Scientist: The target is a WYL domain-containing protein from Halalkalibacter, possibly just one domain of it: MEQLLKNSIKEKRMLEMIYQAADGSLSQRIVRIKTFNELHVVAYCYERKGFRMFRLDRILSVQYVRGNREKQVY

The starting binder is an antibody Fv: VH: EVQLVESGGGLVQPGGSLRLSCAASGYTISNFFTHWVRQAPGKGLEWVGYNLHQIGKTNYNEKFKGRFTISSDKSKNTAYLQMNSLRAEDTAVYYCSRIYEDNEFDYWGQGTLVTVSS VL: DIQMTQSPSSLSASVGDRVTITCRASQAISSYLAWYQQKPGKAPKLLIYSASSLQTGVPSRFSGSGSGTDFTLTISSLQPEDFATYYCQEGYGYPRTFGQGTKVEIK

Predicted starting complex, target first:
Amino acid sequence: MEQLLKNSIKEKRMLEMIYQAADGSLSQRIVRIKTFNELHVVAYCYERKGFRMFRLDRILSVQYVRGNREKQVY
Amino acid sequence: EVQLVESGGGLVQPGGSLRLSCAASGYTISNFFTHWVRQAPGKGLEWVGYNLHQIGKTNYNEKFKGRFTISSDKSKNTAYLQMNSLRAEDTAVYYCSRIYEDNEFDYWGQGTLVTVSS
Amino acid sequence: DIQMTQSPSSLSASVGDRVTITCRASQAISSYLAWYQQKPGKAPKLLIYSASSLQTGVPSRFSGSGSGTDFTLTISSLQPEDFATYYCQEGYGYPRTFGQGTKVEIK
Repeated sequence: MEQLLKNSIKEKRMLEMIYQAADGSLSQRIVRIKTFNELHVVAYCYERKGFRMFRLDRILSVQYVRGNREKQVY
Repeated sequence: EVQLVESGGGLVQPGGSLRLSCAASGYTISNFFTHWVRQAPGKGLEWVGYNLHQIGKTNYNEKFKGRFTISSDKSKNTAYLQMNSLRAEDTAVYYCSRIYEDNEFDYWGQGTLVTVSS
Repeated sequence: DIQMTQSPSSLSASVGDRVTITCRASQAISSYLAWYQQKPGKAPKLLIYSASSLQTGVPSRFSGSGSGTDFTLTISSLQPEDFATYYCQEGYGYPRTFGQGTKVEIK
């Protein structure tokens, strides 16, 4: 996970994140990572149209957004 | 133990200024949002604004834009609310609180009273 | 801005009663809704987050439900210590907005 986060910042690419909320519910988020540390990620969340903090231990998975949207737009 | 302690409230004349402090302990403010919420006597809760310290982002209720400024000092683990051009309707208890991720104000300070009166 | 409308504004109930307070959002907010209890002279205390999740240390007689625009706080058996004002608050966007409050009085 850590290497993908670093690469996404460097490459300025969106990630698809599966995140577990405090109540145990799961959600899919489209995010652009700004920075992270050993505890959390600060990212722009496209659903909420704002910056959010995501706990690293609640991120179940991350991957590049499917398709070529970043390549097509930029 | 997580604690937030507001200070700096008091009596001030209309048009005056006041700076409130929110001293945090038991956690590092740069890992959270710090929010300010106020409550006029006998009234409900009103959101003032926040600081997302890690990236230097602030956001304000439009009602207070231009009069109130939110800031922080990492070395003191403290957030500030600078209030200028105070009016009688700004009389309220001012709380600071934190949010991590799940949009919850899980810890609040005790509040500090600001009274704006001639 | 999202407007949060609570109902009722106040109520009186006896110890042991089931109490229901509702909150309606002016637009859909998914489950980004919290409930707070505030006793006189005290800061608000978080009861419920994410519409239905009970905060640690909150008695199980409190429960929340709803999603979208309509939300409910229920106290299954009112206790003397539940005399307070209750607020809902949307956590969906900015500005953050609160309901106007519901004052619960014990008869």

Where do they meet?

Colleague: On the target's strands around His40, Phe51 and Met53, and at the neighbouring helical Arg48. All structures and binding effects here are computed, not measured. Numbering runs sequentially along each chain; H: and L: mark the binder's heavy and light chains, and unprefixed residues are the target's.

Scientist: Is L:S31K, in CDR-L1, likely to hurt the interaction?

Colleague: No, the predicted interaction stays about the same. The serine has no steady contact, while lysine forms a salt bridge with Asp23 and a hydrogen bond to Ser25. However, L:Tyr32 loses its hydrogen bond to Arg48, which may offset the gain. The start remains the working design.

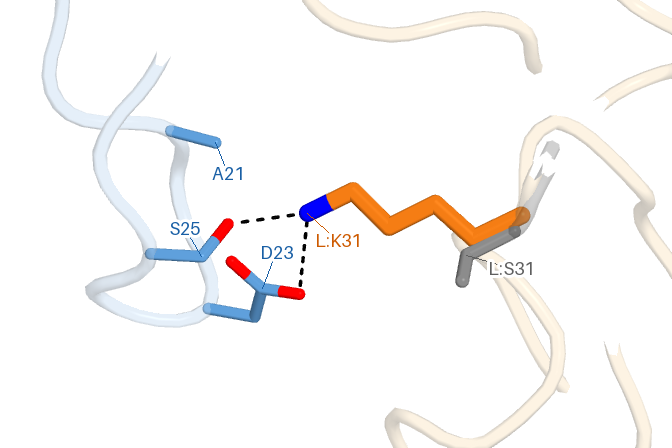
L:S31K near Ala21, Asp23 and Ser25, with the old side chain gray, the new one orange and target residues blue. The close-ups each come from a single predicted structure, whose polar contacts are dashed; the description keeps to bonds found in a majority of the models.

Scientist: Could L:Y32W, next door, give a tighter hold?

Colleague: No, the predicted hold is looser. The tyrosine packs against Arg48 and hydrogen-bonds to it. Tryptophan leaves the binder without a reliable placement, perhaps because its larger ring fits poorly there.

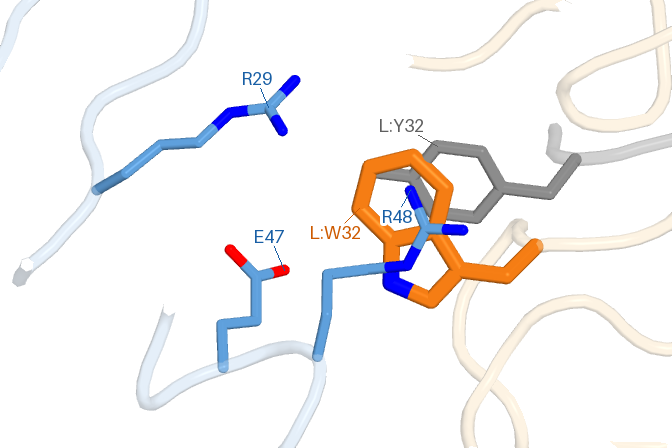
L:Y32W near Arg29, Glu47 and Arg48.

Scientist: How would binding shift with H:F32L, in CDR-H1?

Colleague: It would likely weaken. The phenylalanine only grazes Met53, and the leucine variant cannot be placed with confidence. So small a contact hardly explains the loss; the ring may support the loop's shape.

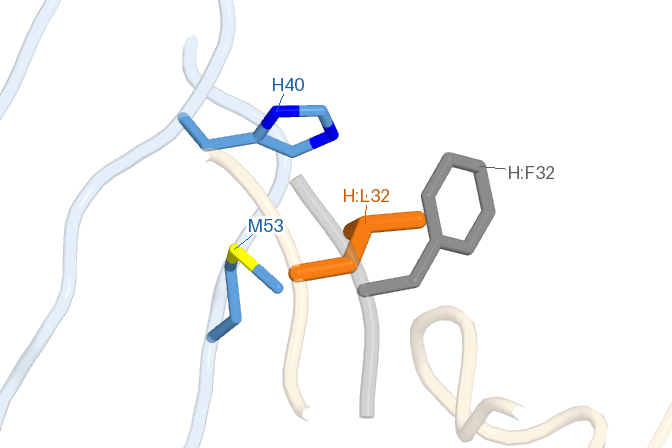
H:F32L near His40 and Met53.

Scientist: Would H:N31S, in the same loop, hurt?

Colleague: Yes, it likely hurts. The asparagine rests against His40. The shorter serine might give up that packing, but the variant's orientation is too uncertain to tell.

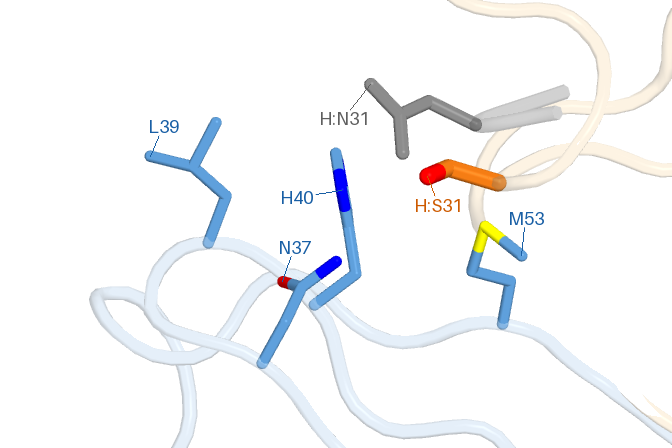
H:N31S near Asn37, Leu39, His40 and Met53.

Scientist: Could L:Y32L tighten the hold?

Colleague: No, a looser hold is expected, with no dependable pose. Leucine has neither the flat ring nor the hydroxyl that tyrosine offers Arg48.

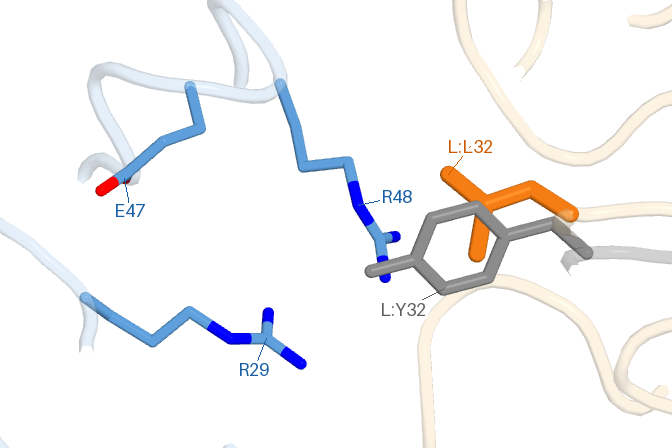
L:Y32L near Arg29, Glu47 and Arg48.

Scientist: And how would binding shift with L:Y32F?

Colleague: It would likely weaken, again with an uncertain pose. Phenylalanine keeps the ring and removes only the hydroxyl. Taken with tryptophan and leucine, that suggests this spot beside Arg48 needs both tyrosine's shape and its polar tip.

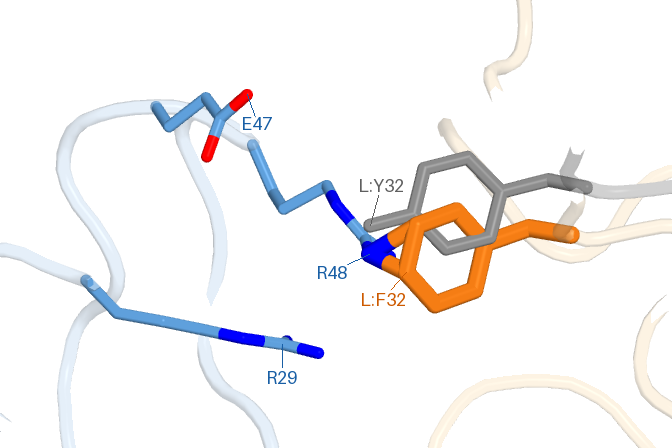
L:Y32F near Arg29, Glu47 and Arg48.

Scientist: Is H:I55N, in CDR-H2, likely to do harm?

Colleague: Yes, it is predicted to hurt. Isoleucine sits against Val42 and Phe51, a hydrophobic patch on the target's strands. The asparagine variant has no convincing placement, plausibly because a polar amide gives up water there and finds no partner in return.

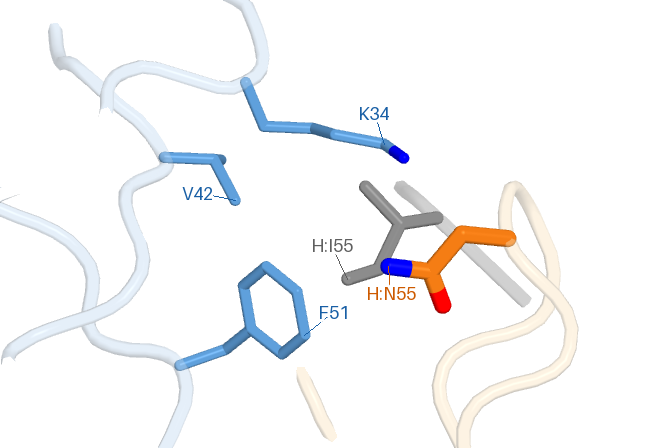
H:I55N laid onto the earlier design's pose, near Lys34, Val42 and Phe51.

Scientist: Could L:S50Y, in CDR-L2, give a firmer grip?

Colleague: No, the modelled grip loosens. Serine just brushes Asp23, in a target loop. With tyrosine the binding mode is unclear, and there may be too little room for a ring.

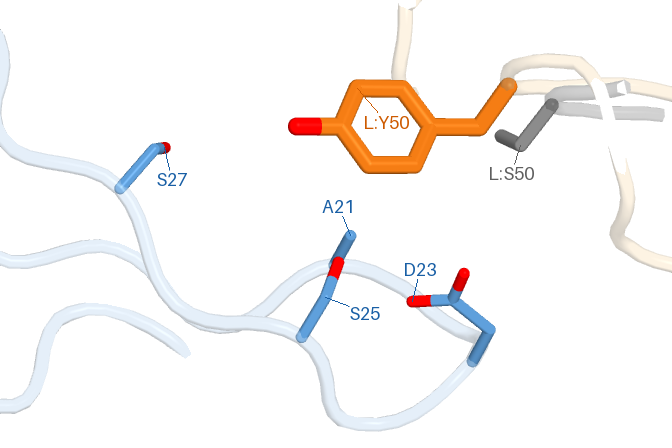
L:S50Y near Ala21, Asp23, Ser25 and Ser27.

Scientist: What would H:Y100R, in CDR-H3, do to binding?

Colleague: It would probably weaken it. The tyrosine lies against Arg55, and the arginine variant yields no trustworthy pose. Replacing a ring with a positive charge beside another positive charge is a plausible cause.

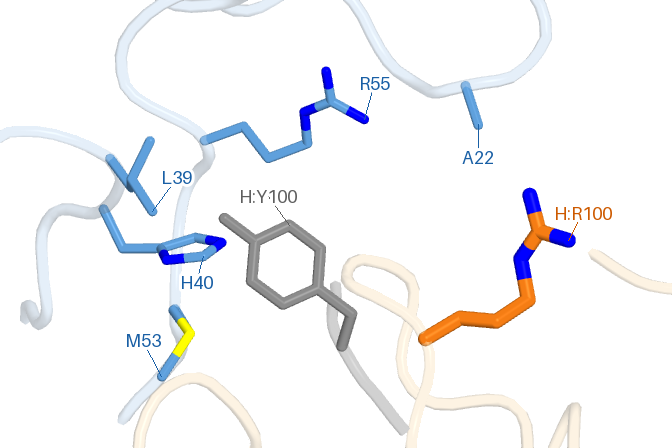
H:Y100R near Leu39, His40, Met53 and Arg55.

Scientist: Would L:Y92F, in CDR-L3, hurt the interaction?

Colleague: No, it probably stays about the same. The hydrogen bond to Arg48 involves the backbone and survives, and the phenylalanine also packs against Arg48. This hydroxyl looks dispensable here, but the edit offers no clear gain and is not kept.

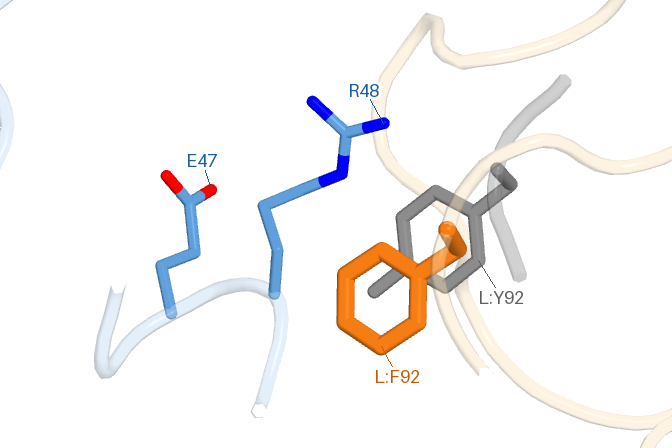
L:Y92F near Glu47 and Arg48.

Scientist: Could the framework edit L:Y49F tighten the hold?

Colleague: No, the predicted hold is looser, and the pose becomes doubtful. The tyrosine makes only glancing contact with Ala22 and Asp23, so the contacts don't explain why its hydroxyl matters.

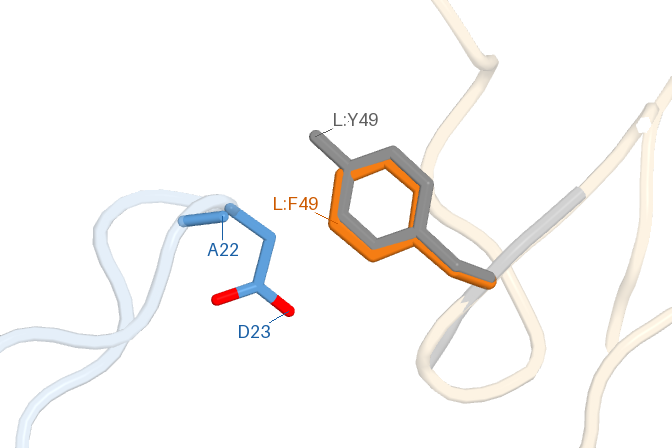
L:Y49F laid onto the earlier design's pose, near Ala22 and Asp23.

Scientist: How would binding shift with L:Y94D, in CDR-L3?

Colleague: It would probably strengthen. Tyrosine has no lasting contact there, whereas aspartate forms a salt bridge with Arg52, and L:Tyr92 gains packing against Glu47. A carboxylate seems well suited to this basic stretch of Arg48, Lys49 and Arg52. This variant becomes the working design.

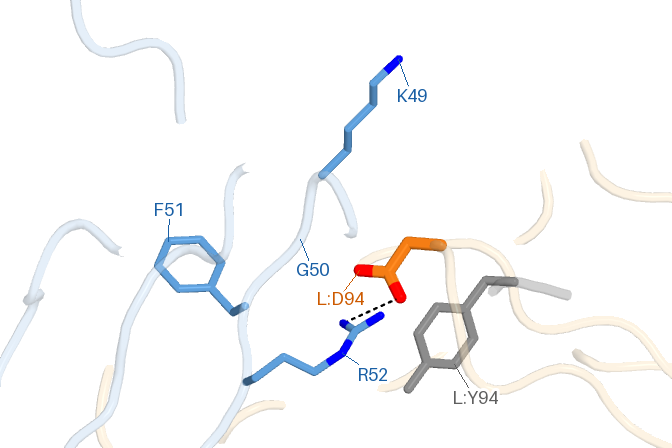
L:Y94D near Lys49, Gly50, Phe51 and Arg52.

Scientist: Is adding L:G93Q beside it likely to hurt?

Colleague: No, it should actually help, by the prediction. Glycine hardly reaches Arg48 and Arg52. Glutamine hydrogen-bonds to the backbone of Glu47 and packs along Arg48 and Lys49, while L:Asp94 gains a backbone-to-backbone hydrogen bond with Arg48. A long, neutral side chain apparently fills this space without adding repulsion. That seems to outweigh losing L:Tyr92's bond to the Glu47 backbone and H:Phe33's packing on Met53. The working design now carries both CDR-L3 edits.

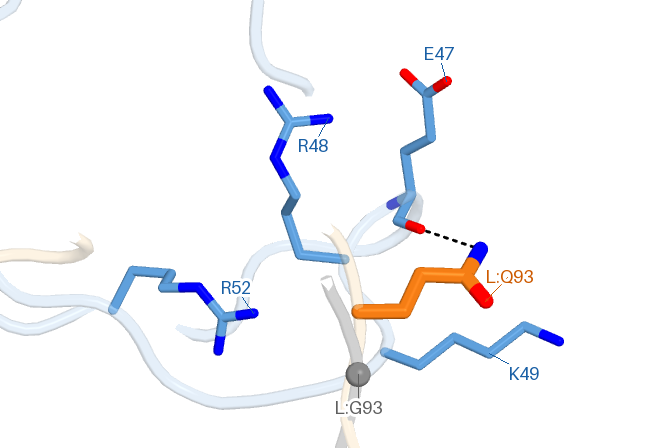
L:G93Q near Glu47, Arg48, Lys49 and Arg52.

Scientist: Could H:N31D+H:K57E+L:S30G give a tighter hold?

Colleague: No, the predicted hold stays similar. In CDR-H2, glutamate at H:57 keeps the lysine's packing on Phe51 and adds a salt bridge with Lys34. H:Phe33 regains Met53, too. But H:31 trades packing on His40 for a faint touch of Met53, and H:Ile55 loses Val42. L:30 makes no steady contact either way. Gains and losses may cancel, and none of these edits is kept.

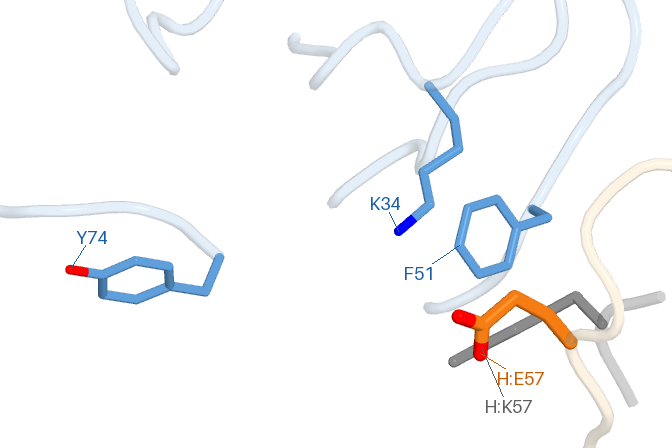
H:K57E near Lys34, Phe51 and Tyr74.

Scientist: How would binding shift with H:N31S+H:E101G+L:Q93R?

Colleague: It would likely weaken a great deal. In the working design, H:Glu101 of CDR-H3 hydrogen-bonds to Tyr19, packs on Arg55 and forms a salt bridge with Arg58; glycine keeps none of that. L:Arg93 retains the contacts with Glu47 and Arg48 but brings a positive charge close to Lys49. H:Ser31 loses the His40 packing, and the whole pose moves. The stripped side chain and the repulsion are both plausible causes, but their shares can't be separated.

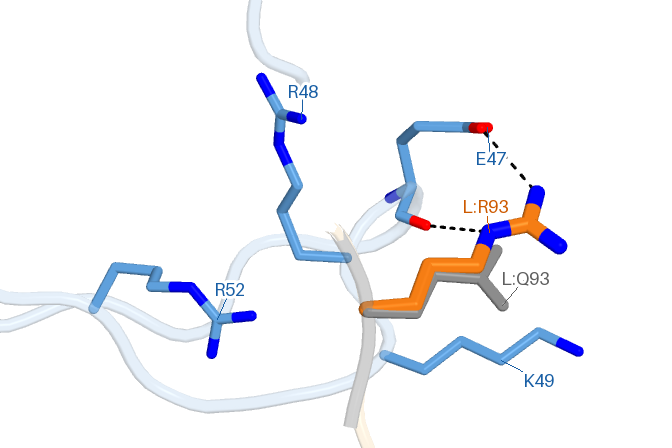
L:Q93R near Glu47, Arg48, Lys49 and Arg52.

Scientist: Would H:N31Y on its own hurt?

Colleague: Yes, it likely hurts. Tyrosine keeps asparagine's packing on His40 and reaches Leu39 as well, so the contacts don't account for the decline. Touching more of the target is not enough to improve a design.

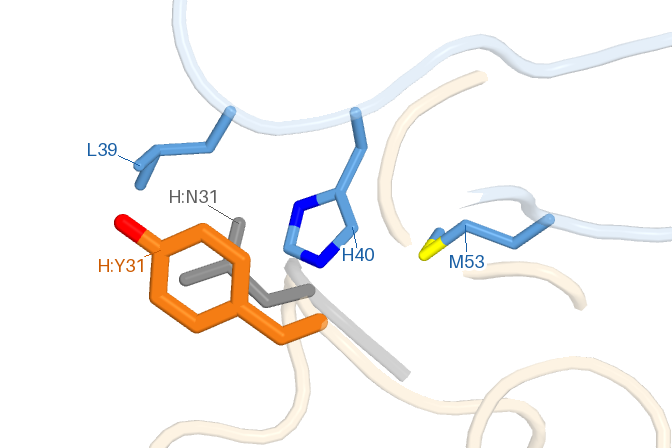
H:N31Y near Leu39, His40 and Met53.

Scientist: Could H:N31S+H:T58A+H:E101L tighten the hold?

Colleague: Yes, a tighter hold is predicted, and this becomes the working design. H:Leu101 gives up the glutamate's links to Tyr19 and Arg58 and lies across Met53, Phe54 and Arg55. H:Phe33 and H:Leu52 gain packing on Met53, though H:Leu52 leaves Phe51, and L:Asp94 gains packing on Lys49. H:Ser31 only skims His40 and Met53, and H:58, in CDR-H2, has no steady contact before or after.

Better hydrophobic cover around Met53 is a reasonable explanation, and it fits the poor result for the variant with glycine at H:101. Still, no variant isolates the leucine, and H:N31S alone is unfavorable in the starting design, so the credit belongs to the combination.

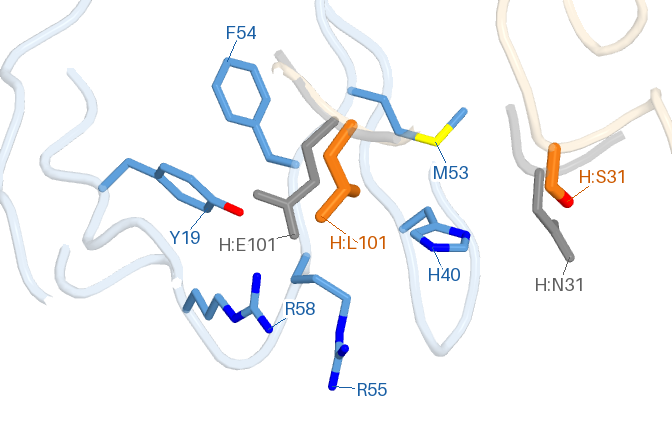
H:E101L and H:N31S near Tyr19, His40, Met53, Phe54, Arg55 and Arg58.

Scientist: Which design comes out best overall?

Colleague: The one carrying L:G93Q+L:Y94D+H:N31S+H:T58A+H:E101L. Its predicted binding is far better than the start's, and its interface is modelled with confidence. Its sequence is: VH: EVQLVESGGGLVQPGGSLRLSCAASGYTISSFFTHWVRQAPGKGLEWVGYNLHQIGKANYNEKFKGRFTISSDKSKNTAYLQMNSLRAEDTAVYYCSRIYLDNEFDYWGQGTLVTVSS VL: DIQMTQSPSSLSASVGDRVTITCRASQAISSYLAWYQQKPGKAPKLLIYSASSLQTGVPSRFSGSGSGTDFTLTISSLQPEDFATYYCQEGYQDPRTFGQGTKVEIK

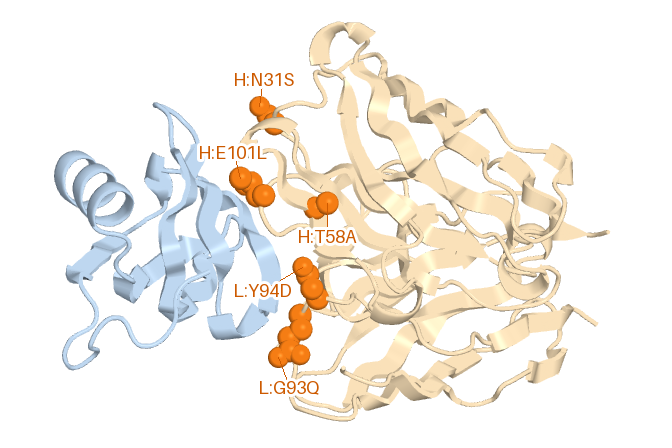
The whole final complex, with the target pale blue, the binder pale orange and side chains that differ from the start as orange spheres.

Scientist: So what does this target want from a binder?

Colleague: The predictions favor nonpolar side chains over the strand surface formed by Val42, Phe51, Met53 and Phe54, supplied by H:Phe33, H:Leu52, H:Ile55 and H:Leu101. Beside them, H:Tyr100 packs against His40 and hydrogen-bonds to it in the final design.

Around the basic residues, they favor acidic or neutral polar partners: aspartate at L:94 for Arg52, glutamine at L:93 along Glu47 to Lys49, and tyrosine at L:32 for Arg29 and Arg48. H:Asp102, never varied, forms salt bridges with all three of those arginines. At L:92, either aromatic ring serves in the starting design, though the tyrosine hydrogen-bonds to Glu47 in the final one.

They argue against replacing L:Tyr32, L:Tyr49 or H:Phe32 with the alternatives tried, a polar residue at H:55, tyrosine at L:50 or H:31, and arginine at H:100. More tentatively, they disfavor arginine at L:93 and glycine at H:101. The variants adding salt bridges to Asp23 or Lys34 bring no net predicted gain, so a new charge pair is best judged alongside the contacts lost around it.